This site asks a binder to cover a patch rich in aromatic side chains while also accommodating the acidic groups and exposed backbone around it. The target is a DUF7660 family protein from Alteromonadales, possibly a single domain of it, and the binder is an antibody Fv.

Target sequence: MNKPSVNSKSELLSLIKSLSSENPDSWENKTASDFVEALGAWLNDADGYYKNFNLAVGADTPSWQLFADAIQAARHYE

Starting design: VH: EVQLQQFGAELVKPGASVKISCKASGYTTTSLNMDWVKQSHGKSLEWIGDIFEAIFFEVYNQKFKGKATLTVDKSSSTAYMELRSLTSEDTAIYYCARIRRKEGFHWGQGTSVTVSS VL: DIVMTQSPSSLSVSAGEKVTMSCKSSQSLLNFNRNKIRLAWYQQKPGQPPKLLISGASTRASGVPDRFTGSGSGTDFTLTISSVQAEDLAVYYCQNLKKFPYTFGAGTKLELK

Computed backbone of the complex, before any changes:
Amino acid sequence: MNKPSVNSKSELLSLIKSLSSENPDSWENKTASDFVEALGAWLNDADGYYKNFNLAVGADTPSWQLFADAIQAARHYE
Amino acid sequence: EVQLQQFGAELVKPGASVKISCKASGYTTTSLNMDWVKQSHGKSLEWIGDIFEAIFFEVYNQKFKGKATLTVDKSSSTAYMELRSLTSEDTAIYYCARIRRKEGFHWGQGTSVTVSS
Amino acid sequence: DIVMTQSPSSLSVSAGEKVTMSCKSSQSLLNFNRNKIRLAWYQQKPGQPPKLLISGASTRASGVPDRFTGSGSGTDFTLTISSVQAEDLAVYYCQNLKKFPYTFGAGTKLELK
């Protein structure tokens, strides 16, 4: 599975535009409150994902990629 | 309610590969997040890995890196696990499971893989 | 890796008796963010897949009889069956859901005399 990289504000905004056009009924986390809770839960767990993948990006350092990963996960992380 | 459908039994020769399917139904969502578990006869459950399609991550138990490959086909709501270079130690029942983070695993029926010696 | 240790490996009891089994983790299973315990118990009857029995160390899954009680915190967890019935013949597994790998205990097999 090929993970698209997000390395700039412009790329992040393009991703957000795509996500905002999705049908919210297709998400596990359908309300703003559920989404925000899922965002926090994923970020708390994220080191497990990044360390297993041997990525240079870590969950403790802000980056465009971390932001992109978090908002994508929050749709479905339950 | 989400249901996971696994099929059959696979009888395979040493050295071959096998690809096991797990079809999810009852989903209203467009993303698959699936875990896989091995259960050998007389042994406990071993977590193989997780595939989280929404963020393009696959995470493997170190024991199964190089043995198992996890994929998803989003259009058919089907998850796959391929096991390569089969030996008799790979003879087991293989489960797919949907993780509900607040609860735990919700399991498929399992696929029995037998590697003939 | 979080090591999950279950004891005893098997139990043989009469119907109607109270059964208690132990699960210990090598690290705390408390989720800091939510003050929740990331432990699940499963029941596996012969010839069947595992079935979720208890979530969050103490919350019964839908349809689970109230004779099943999960308790404990931190690293020490207990599953209790208050009055064992014939259909409870199974192996019971605990699982770490705090971090990868999601490890399981070796199981406690419940047999009826």
């Amino acid at each position: 599975m090929n993970k698209p990289s997000v390395n700039s504000k412009s790329e992040l905004l393009s991703l957000i535009k795509s996500l905002s056009s999705e049908n919210p009924d297709s998400w596990e986390n359908k309300t703003a409150s559920d989404f925000v809770e899922a965002l926090g839960a994923w970020l708390n767990d994220a080191d497990g994902y990044y360390k297993n993948f041997n990525l240079a990006v870590g969950a403790d350092t802000p980056s465009w990629q971390l932001f992109a990963d978090a908002i994508q996960a929050a749709r479905h992380y339950e | 309610e989400v249901q996971l459908q696994q099929f059959g039994a696979e009888l395979v020769k040493p050295g071959a590969s096998v690809k096991i399917s797990c079809k999810a139904s009852g989903y209203t969502t467009t993303s698959l997040n699936m875990d896989w578990v091995k259960q050998s006869h007389g042994k406990s459950l071993e977590w193989i890995g997780d595939i989280f399609e929404a963020i393009f991550f696959e995470v493997y138990n170190q024991k199964f890196k190089g043995k198992a490959t996890l994929t998803v086909d989003k259009s058919s709501s089907t998850a796959y696990m391929e096991l390569r270079s089969l030996t008799s130690e790979d003879t087991a029942i293989y489960y797919c499971a949907r993780i509900r983070r607040k609860e735990g695993f919700h399991w498929g029926q399992g696929t029995s893989v037998t590697v003939s010696s | 890796d979080i090591v999950m240790t279950q004891s005893p490996s098997s139990l043989s009891v009469s119907a109607g008796e109270k059964v208690t089994m132990s699960c210990k983790s090598s690290q705390s299973l408390l989720n800091f963010n939510r003050n929740k315990i990331r432990l699940a118990w499963y029941q596996q009857k012969p010839g069947q897949p595992p079935k979720l029995l208890i979530s969050g160390a103490s919350t019964r899954a839908s349809g689970v009889p109230d004779r099943f009680t999960g308790s404990g915190s931190g690293t020490d967890f207990t599953l209790t069956i208050s009055s064992v019935q014939a259909e409870d013949l199974a192996v019971y597994y605990c699982q770490n859901l705090k971090k990868f790998p999601y490890t399981f205990g070796a199981g406690t097999k419940l047999e009826l005399k």

All structures and binding outcomes here are computed predictions, and none has been measured. Binder residues carry a VH or VL prefix and unprefixed residues belong to the target, with numbering running sequentially along each chain, not by an antibody scheme.

At the start, CDR-H2 lies across the target's N-terminus and helical residues including W42, Y49 and F53. CDR-H1 meets S26 to E28 and H76, while CDR-H3 offers arginines to E28, E37 and E78. Each mutant is built on and compared with the working design, the best so far.

## VL R34Y

Following VL R34Y, the binder is predicted to bind about as tightly as the working design. Neither arginine nor tyrosine keeps a hold on the target from this CDR-L1 position. Elsewhere, VH R101 loses a hydrogen bond to the E78 backbone at no apparent cost. The edit is not kept.

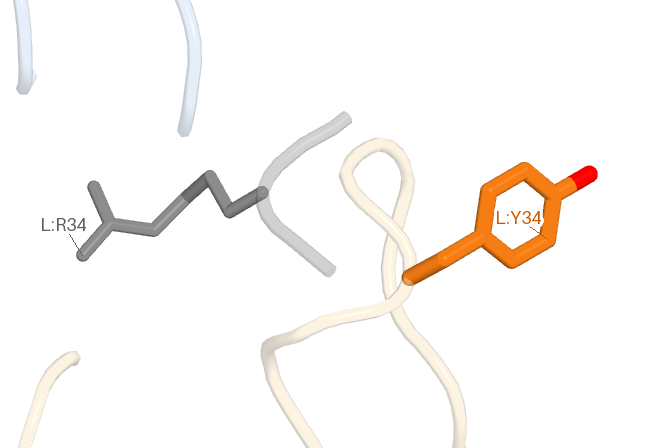
VL R34Y, with the old binder overlaid on the new pose, the old side chain gray and the new one orange; target residues, blue in close-ups, are too distant to appear. Dashes in these pictures mark polar contacts in a single prediction; the text follows the consensus of the predictions, so the two can differ.

## VH E58I

Here the binder carries VH E58I, which roughly matches the working design in modelled binding. The CDR-H2 glutamate rests against M1 and F53 and hydrogen-bonds to the M1 backbone, whereas isoleucine keeps only the packing. The pose shifts, with CDR-H1 losing contacts to S26 as VH I55 reaches H76 and Y77, so gains may offset losses. The glutamate stays.

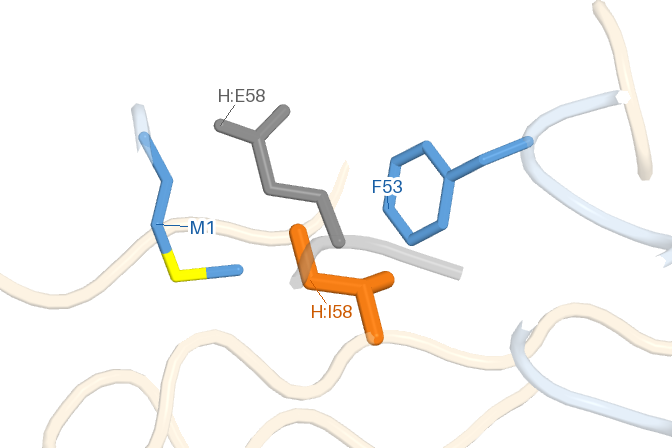
VH E58I beside target M1 and F53.

## VH F56M and VH R100Y

When you put VH F56M and VH R100Y into the binder, predicted affinity falls. The CDR-H2 phenylalanine covers M1, K3 and P4, but methionine reaches only M1. In CDR-H3, tyrosine lies against E28 and E78 but cannot reproduce the arginine's salt bridge to E78. Backbone hydrogen bonds from VH I55 to K3 and from VH R101 to E78 also go. Either edit could be responsible, and both are dropped.

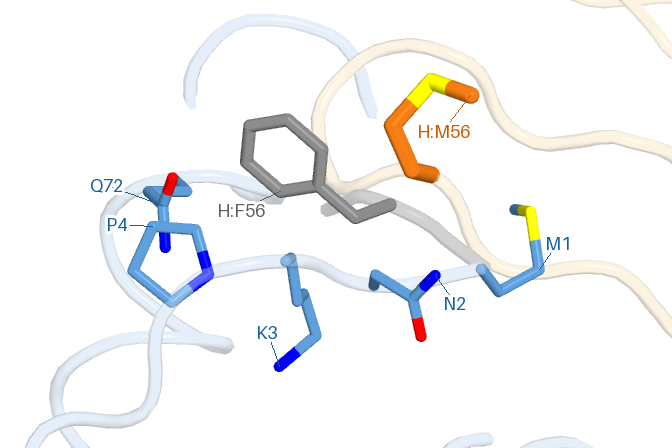
VH F56M with target M1 to P4 and Q72.

## VH F56S

Swap in VH F56S and the mutant is expected to bind much like the working design. Serine still meets M1 and K3, though it gives up P4, and VH I55 again loses its backbone bond to K3. A large ring therefore seems dispensable here. That casts suspicion on VH R100Y in the previous mutant, although serine cannot speak for methionine. The working design is unchanged.

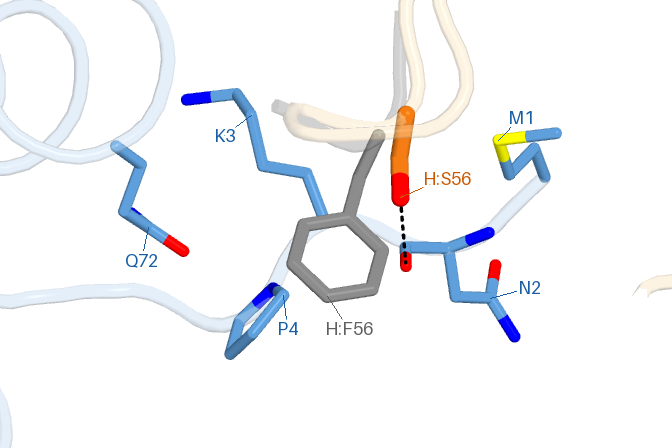
VH F56S with target M1 to P4 and Q72.

## VL R34E

Following VL R34E, computed binding stays about level with the working design. Like the arginine it replaces, glutamate makes no lasting contact with the target, although nearby VL R38 gains a salt bridge to D45. Tolerance of a reversed charge suggests that this position matters little in this pose. The edit is set aside.

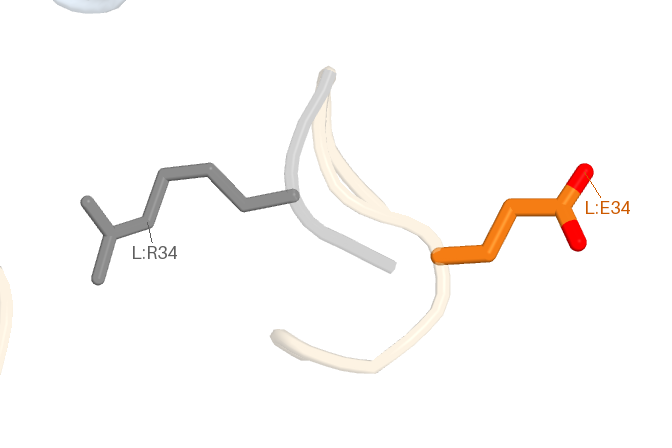
VL R34E, with the old binder overlaid on the new pose and no target residue near enough to draw.

## VH E53F

This mutant carries VH E53F and is predicted to underperform the working design. The CDR-H2 glutamate only grazes M1, while phenylalanine settles against it. In CDR-H1, however, VH T29 loses its packing with S26 and E28, and VH T30 loses its backbone hydrogen bond to S26. The bulky ring may win its contact at the neighbouring loop's expense, and it is not kept.

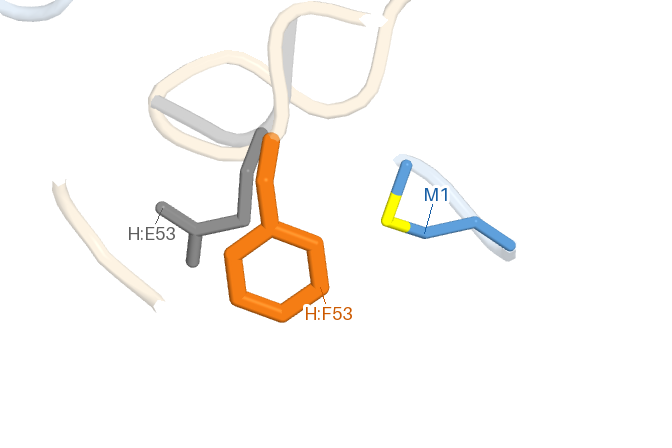
VH E53F next to target M1.

## VH F57I

When you put VH F57I into the binder, predicted affinity rises. This CDR-H2 phenylalanine sits among K3, Y49, Y50, F53 and L55. Isoleucine retains all but L55, and VH F52 now reaches W42. A smaller, branched hydrophobe may fit better among the target's rings and let the loop seat more closely. This mutant becomes the working design.

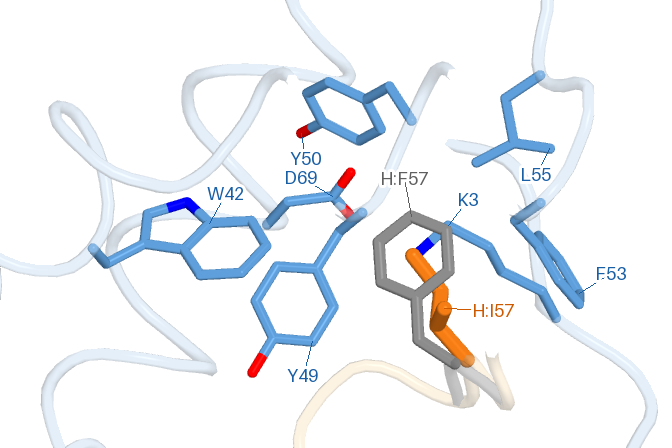
VH F57I among target K3, W42, Y49, Y50, F53 and L55.

## VH N33D

Swap in VH N33D and modelled binding ends up much like that of the working design. The CDR-H1 asparagine merely brushes Y77, and aspartate has no stable partner. Elsewhere, gains include a backbone hydrogen bond from VH A54 to R75 and a salt bridge from VH R100 to E28, while VH F52 loses W42. These changes appear to balance, and the asparagine stays.

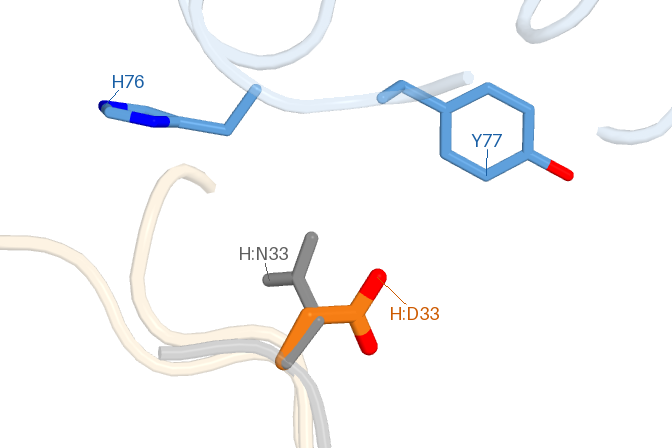
VH N33D near target H76 and Y77.

## VH F52Q

Following VH F52Q, the binder is expected to bind less tightly. The phenylalanine sits in the middle of the aromatic patch, against W42, Y49, A73, H76 and Y77. Glutamine holds only Y49 and Y77, and VH I55 loses its backbone bond to K3. A flexible polar amide is probably a poor substitute for a flat nonpolar ring here, even with new CDR-H3 salt bridges to E28 and D34. The edit is dropped.

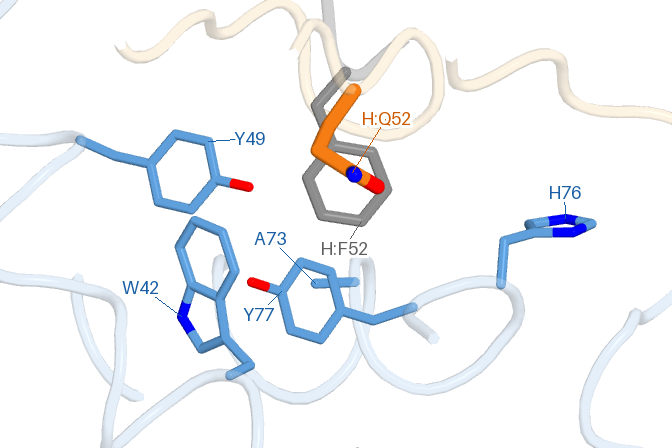
VH F52Q among target W42, Y49, A73, H76 and Y77.

## VH T29S

Here the binder carries VH T29S, which about equals the working design in predicted binding. Threonine leans on S26 and E28, whereas serine, lacking the methyl group, hydrogen-bonds to H76 instead. VH R100 also gains a salt bridge to E28. Trading packing for polar contacts seems to come out even, and threonine is retained.

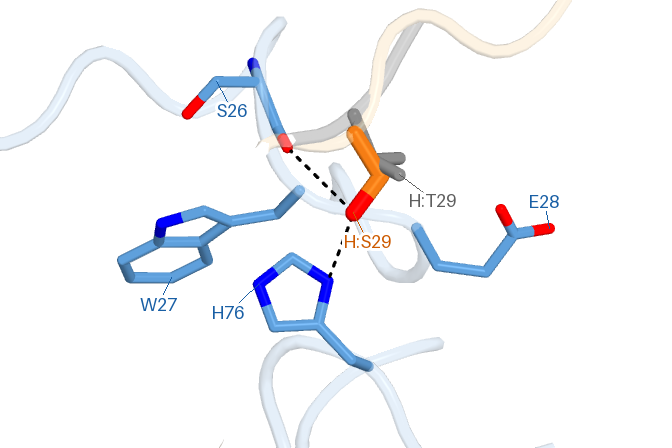
VH T29S with target S26, W27, E28 and H76.

## VH F56Y

When you put VH F56Y into the binder, computed affinity holds about steady. Tyrosine covers M1, K3 and P4 just as phenylalanine does, and its hydroxyl finds no hydrogen-bond partner on the target. A new salt bridge between VH K102 and E37 brings no evident benefit. As with serine, the position looks permissive, and the edit is not carried forward.

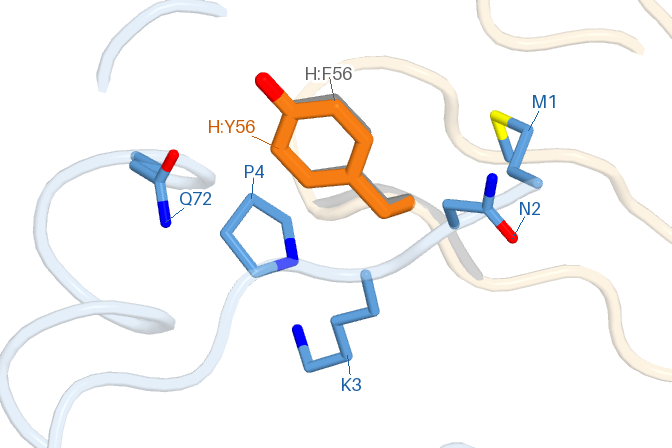
VH F56Y with target M1 to P4 and Q72.

## VH D50N and VH R98G

Swap in VH D50N and VH R98G and the mutant is predicted to bind much like the working design. At VH position 50, both aspartate and asparagine only skim Y49. Glycine removes the CDR-H3 arginine's salt bridges to E28 and E78, and nothing replaces them. Those bridges may be worth little, as is common for exposed ion pairs, or removing the aspartate's charge may compensate. Neither edit is kept.

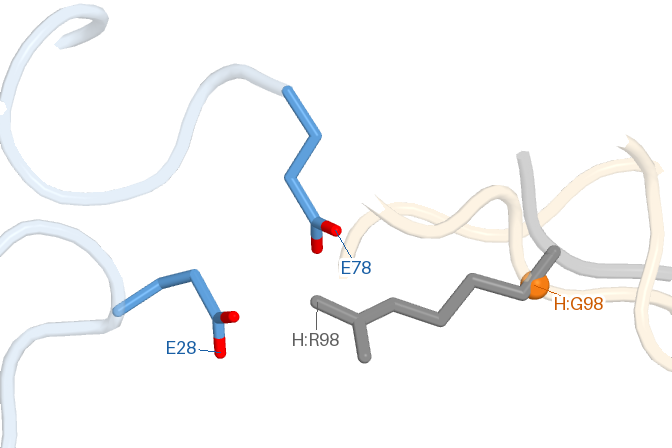
VH R98G with target E28 and E78.

## VH T28Y and VH R98Y

Following VH T28Y and VH R98Y, the binder is modelled as binding less tightly. The CDR-H1 threonine lies at the fringe of D25, S26 and K30, and its replacement only brushes D25 and S26. VH Y98 forfeits the arginine's salt bridges, while VH F52 loses H76 and VL F100 loses G48. Since the glycine mutant tolerates losing the same bridges, added bulk at either position may be the trouble. Both edits are dropped.

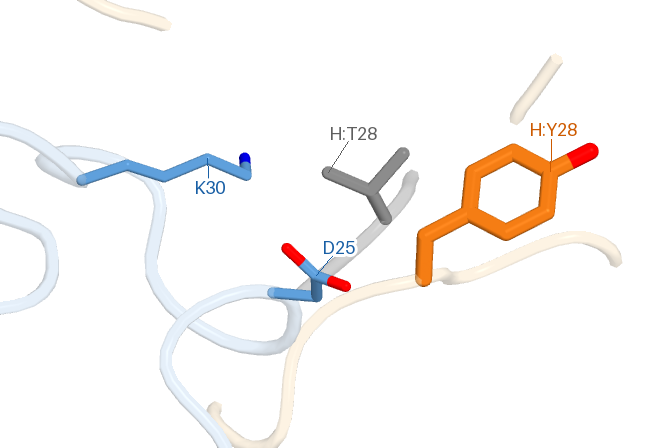
VH T28Y near target D25 and K30.

## VH S31N

This mutant carries VH S31N and outperforms the working design in predicted binding. Serine touches only H76, whereas the longer asparagine also lies against E28 and hydrogen-bonds to it. VH T30 gains hydrogen bonds to H76 and the S26 backbone, and the VH A54 backbone bonds to R75, although VH F52 loses W42 and H76. The amide plausibly helps organise a polar network along this edge. The edit joins VH F57I in the working design.

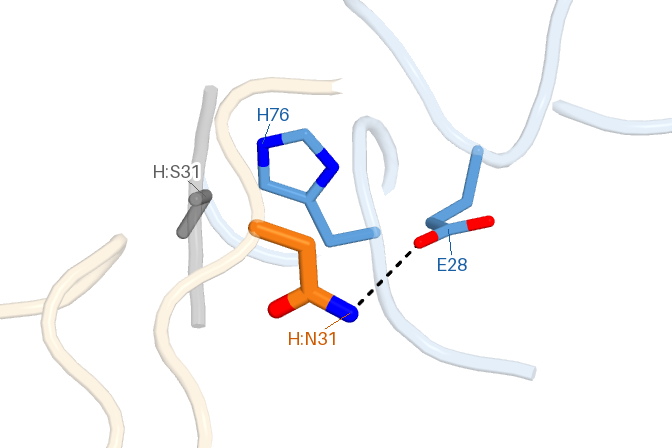
VH S31N with target E28 and H76.

## VH E103R and VL R34Y

When you put VH E103R and VL R34Y into the binder, computed affinity rises. The VL arginine only grazes A41 and E78, while tyrosine rests on A41. Neither residue at VH position 103 in CDR-H3 engages the target steadily, and VH R98 loses its bridge to E28.

The new packing may help, as may replacing a negative charge with a positive one in a loop that faces acidic residues. VL R34Y alone makes little difference to the starting design, but the background has since changed, so neither edit can take sole credit. Both enter the working design.

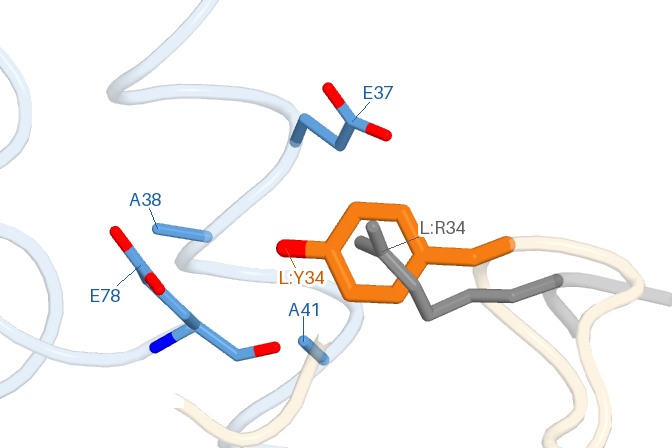
VL R34Y with target E37, A38, A41 and E78.

## VH A54P and VH I55T

Swap in VH A54P and VH I55T and the mutant ends up a far weaker binder by prediction. Proline keeps the alanine's backbone bond to R75 and adds packing against H76. Threonine, like isoleucine, meets W42, D69, Q72 and A73 and keeps the backbone bond to K3, so the local contacts do not explain the size of the drop.

In CDR-H1, VH N31 lets go of E28 and bonds to H76, and VH T30 loses a hydrogen bond to the S26 backbone. Proline may strain the CDR-H2 tip, or threonine may bury a hydroxyl where a hydrophobe fits better. The effects cannot be separated, and neither edit is kept.

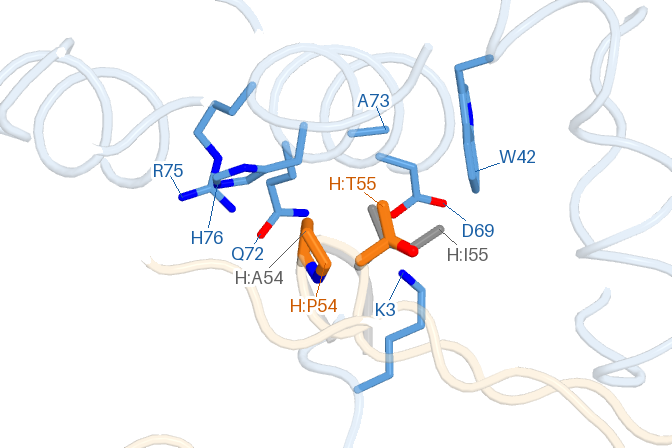
VH A54P and VH I55T among target K3, W42, D69, Q72, A73, R75 and H76.

## What the predictions favor

The best design overall carries VH S31N, VH F57I, VH E103R and VL R34Y. It is predicted to bind far better than the starting design, and its interface is modelled with confidence.

Final design: VH: EVQLQQFGAELVKPGASVKISCKASGYTTTNLNMDWVKQSHGKSLEWIGDIFEAIFIEVYNQKFKGKATLTVDKSSSTAYMELRSLTSEDTAIYYCARIRRKRGFHWGQGTSVTVSS VL: DIVMTQSPSSLSVSAGEKVTMSCKSSQSLLNFNYNKIRLAWYQQKPGQPPKLLISGASTRASGVPDRFTGSGSGTDFTLTISSVQAEDLAVYYCQNLKKFPYTFGAGTKLELK

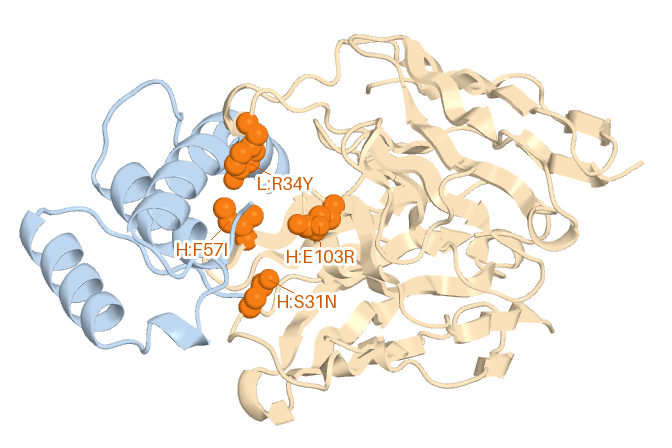
The final complex, with the target pale blue, the binder pale orange and the side chains that differ from the start as orange spheres.

The predictions favor a hydrophobic CDR-H2 at the centre of the interface. That means an aromatic ring at VH 52 against W42, Y49 and Y77, and a compact isoleucine at VH 57 against Y50 and F53. At the polar edge they favor asparagine at VH 31, reaching E28 and H76, with VH T30 bonded to the S26 backbone. They also favor a basic CDR-H3 in which VH R100 pairs with E78, and VH R103 combined with VL Y34 on A41, although the separate contributions of these residues are unresolved.

There is room to vary VH 29, VH 33, VH 56 and VH 58, where the single edits tried change predicted binding little. The things to avoid are a polar amide at VH 52, a bulky ring at VH 53, tyrosines at both VH 28 and VH 98, and VH F56M with VH R100Y. Above all, the predictions disfavor replacing the alanine and isoleucine at VH 54 and VH 55 with proline and threonine.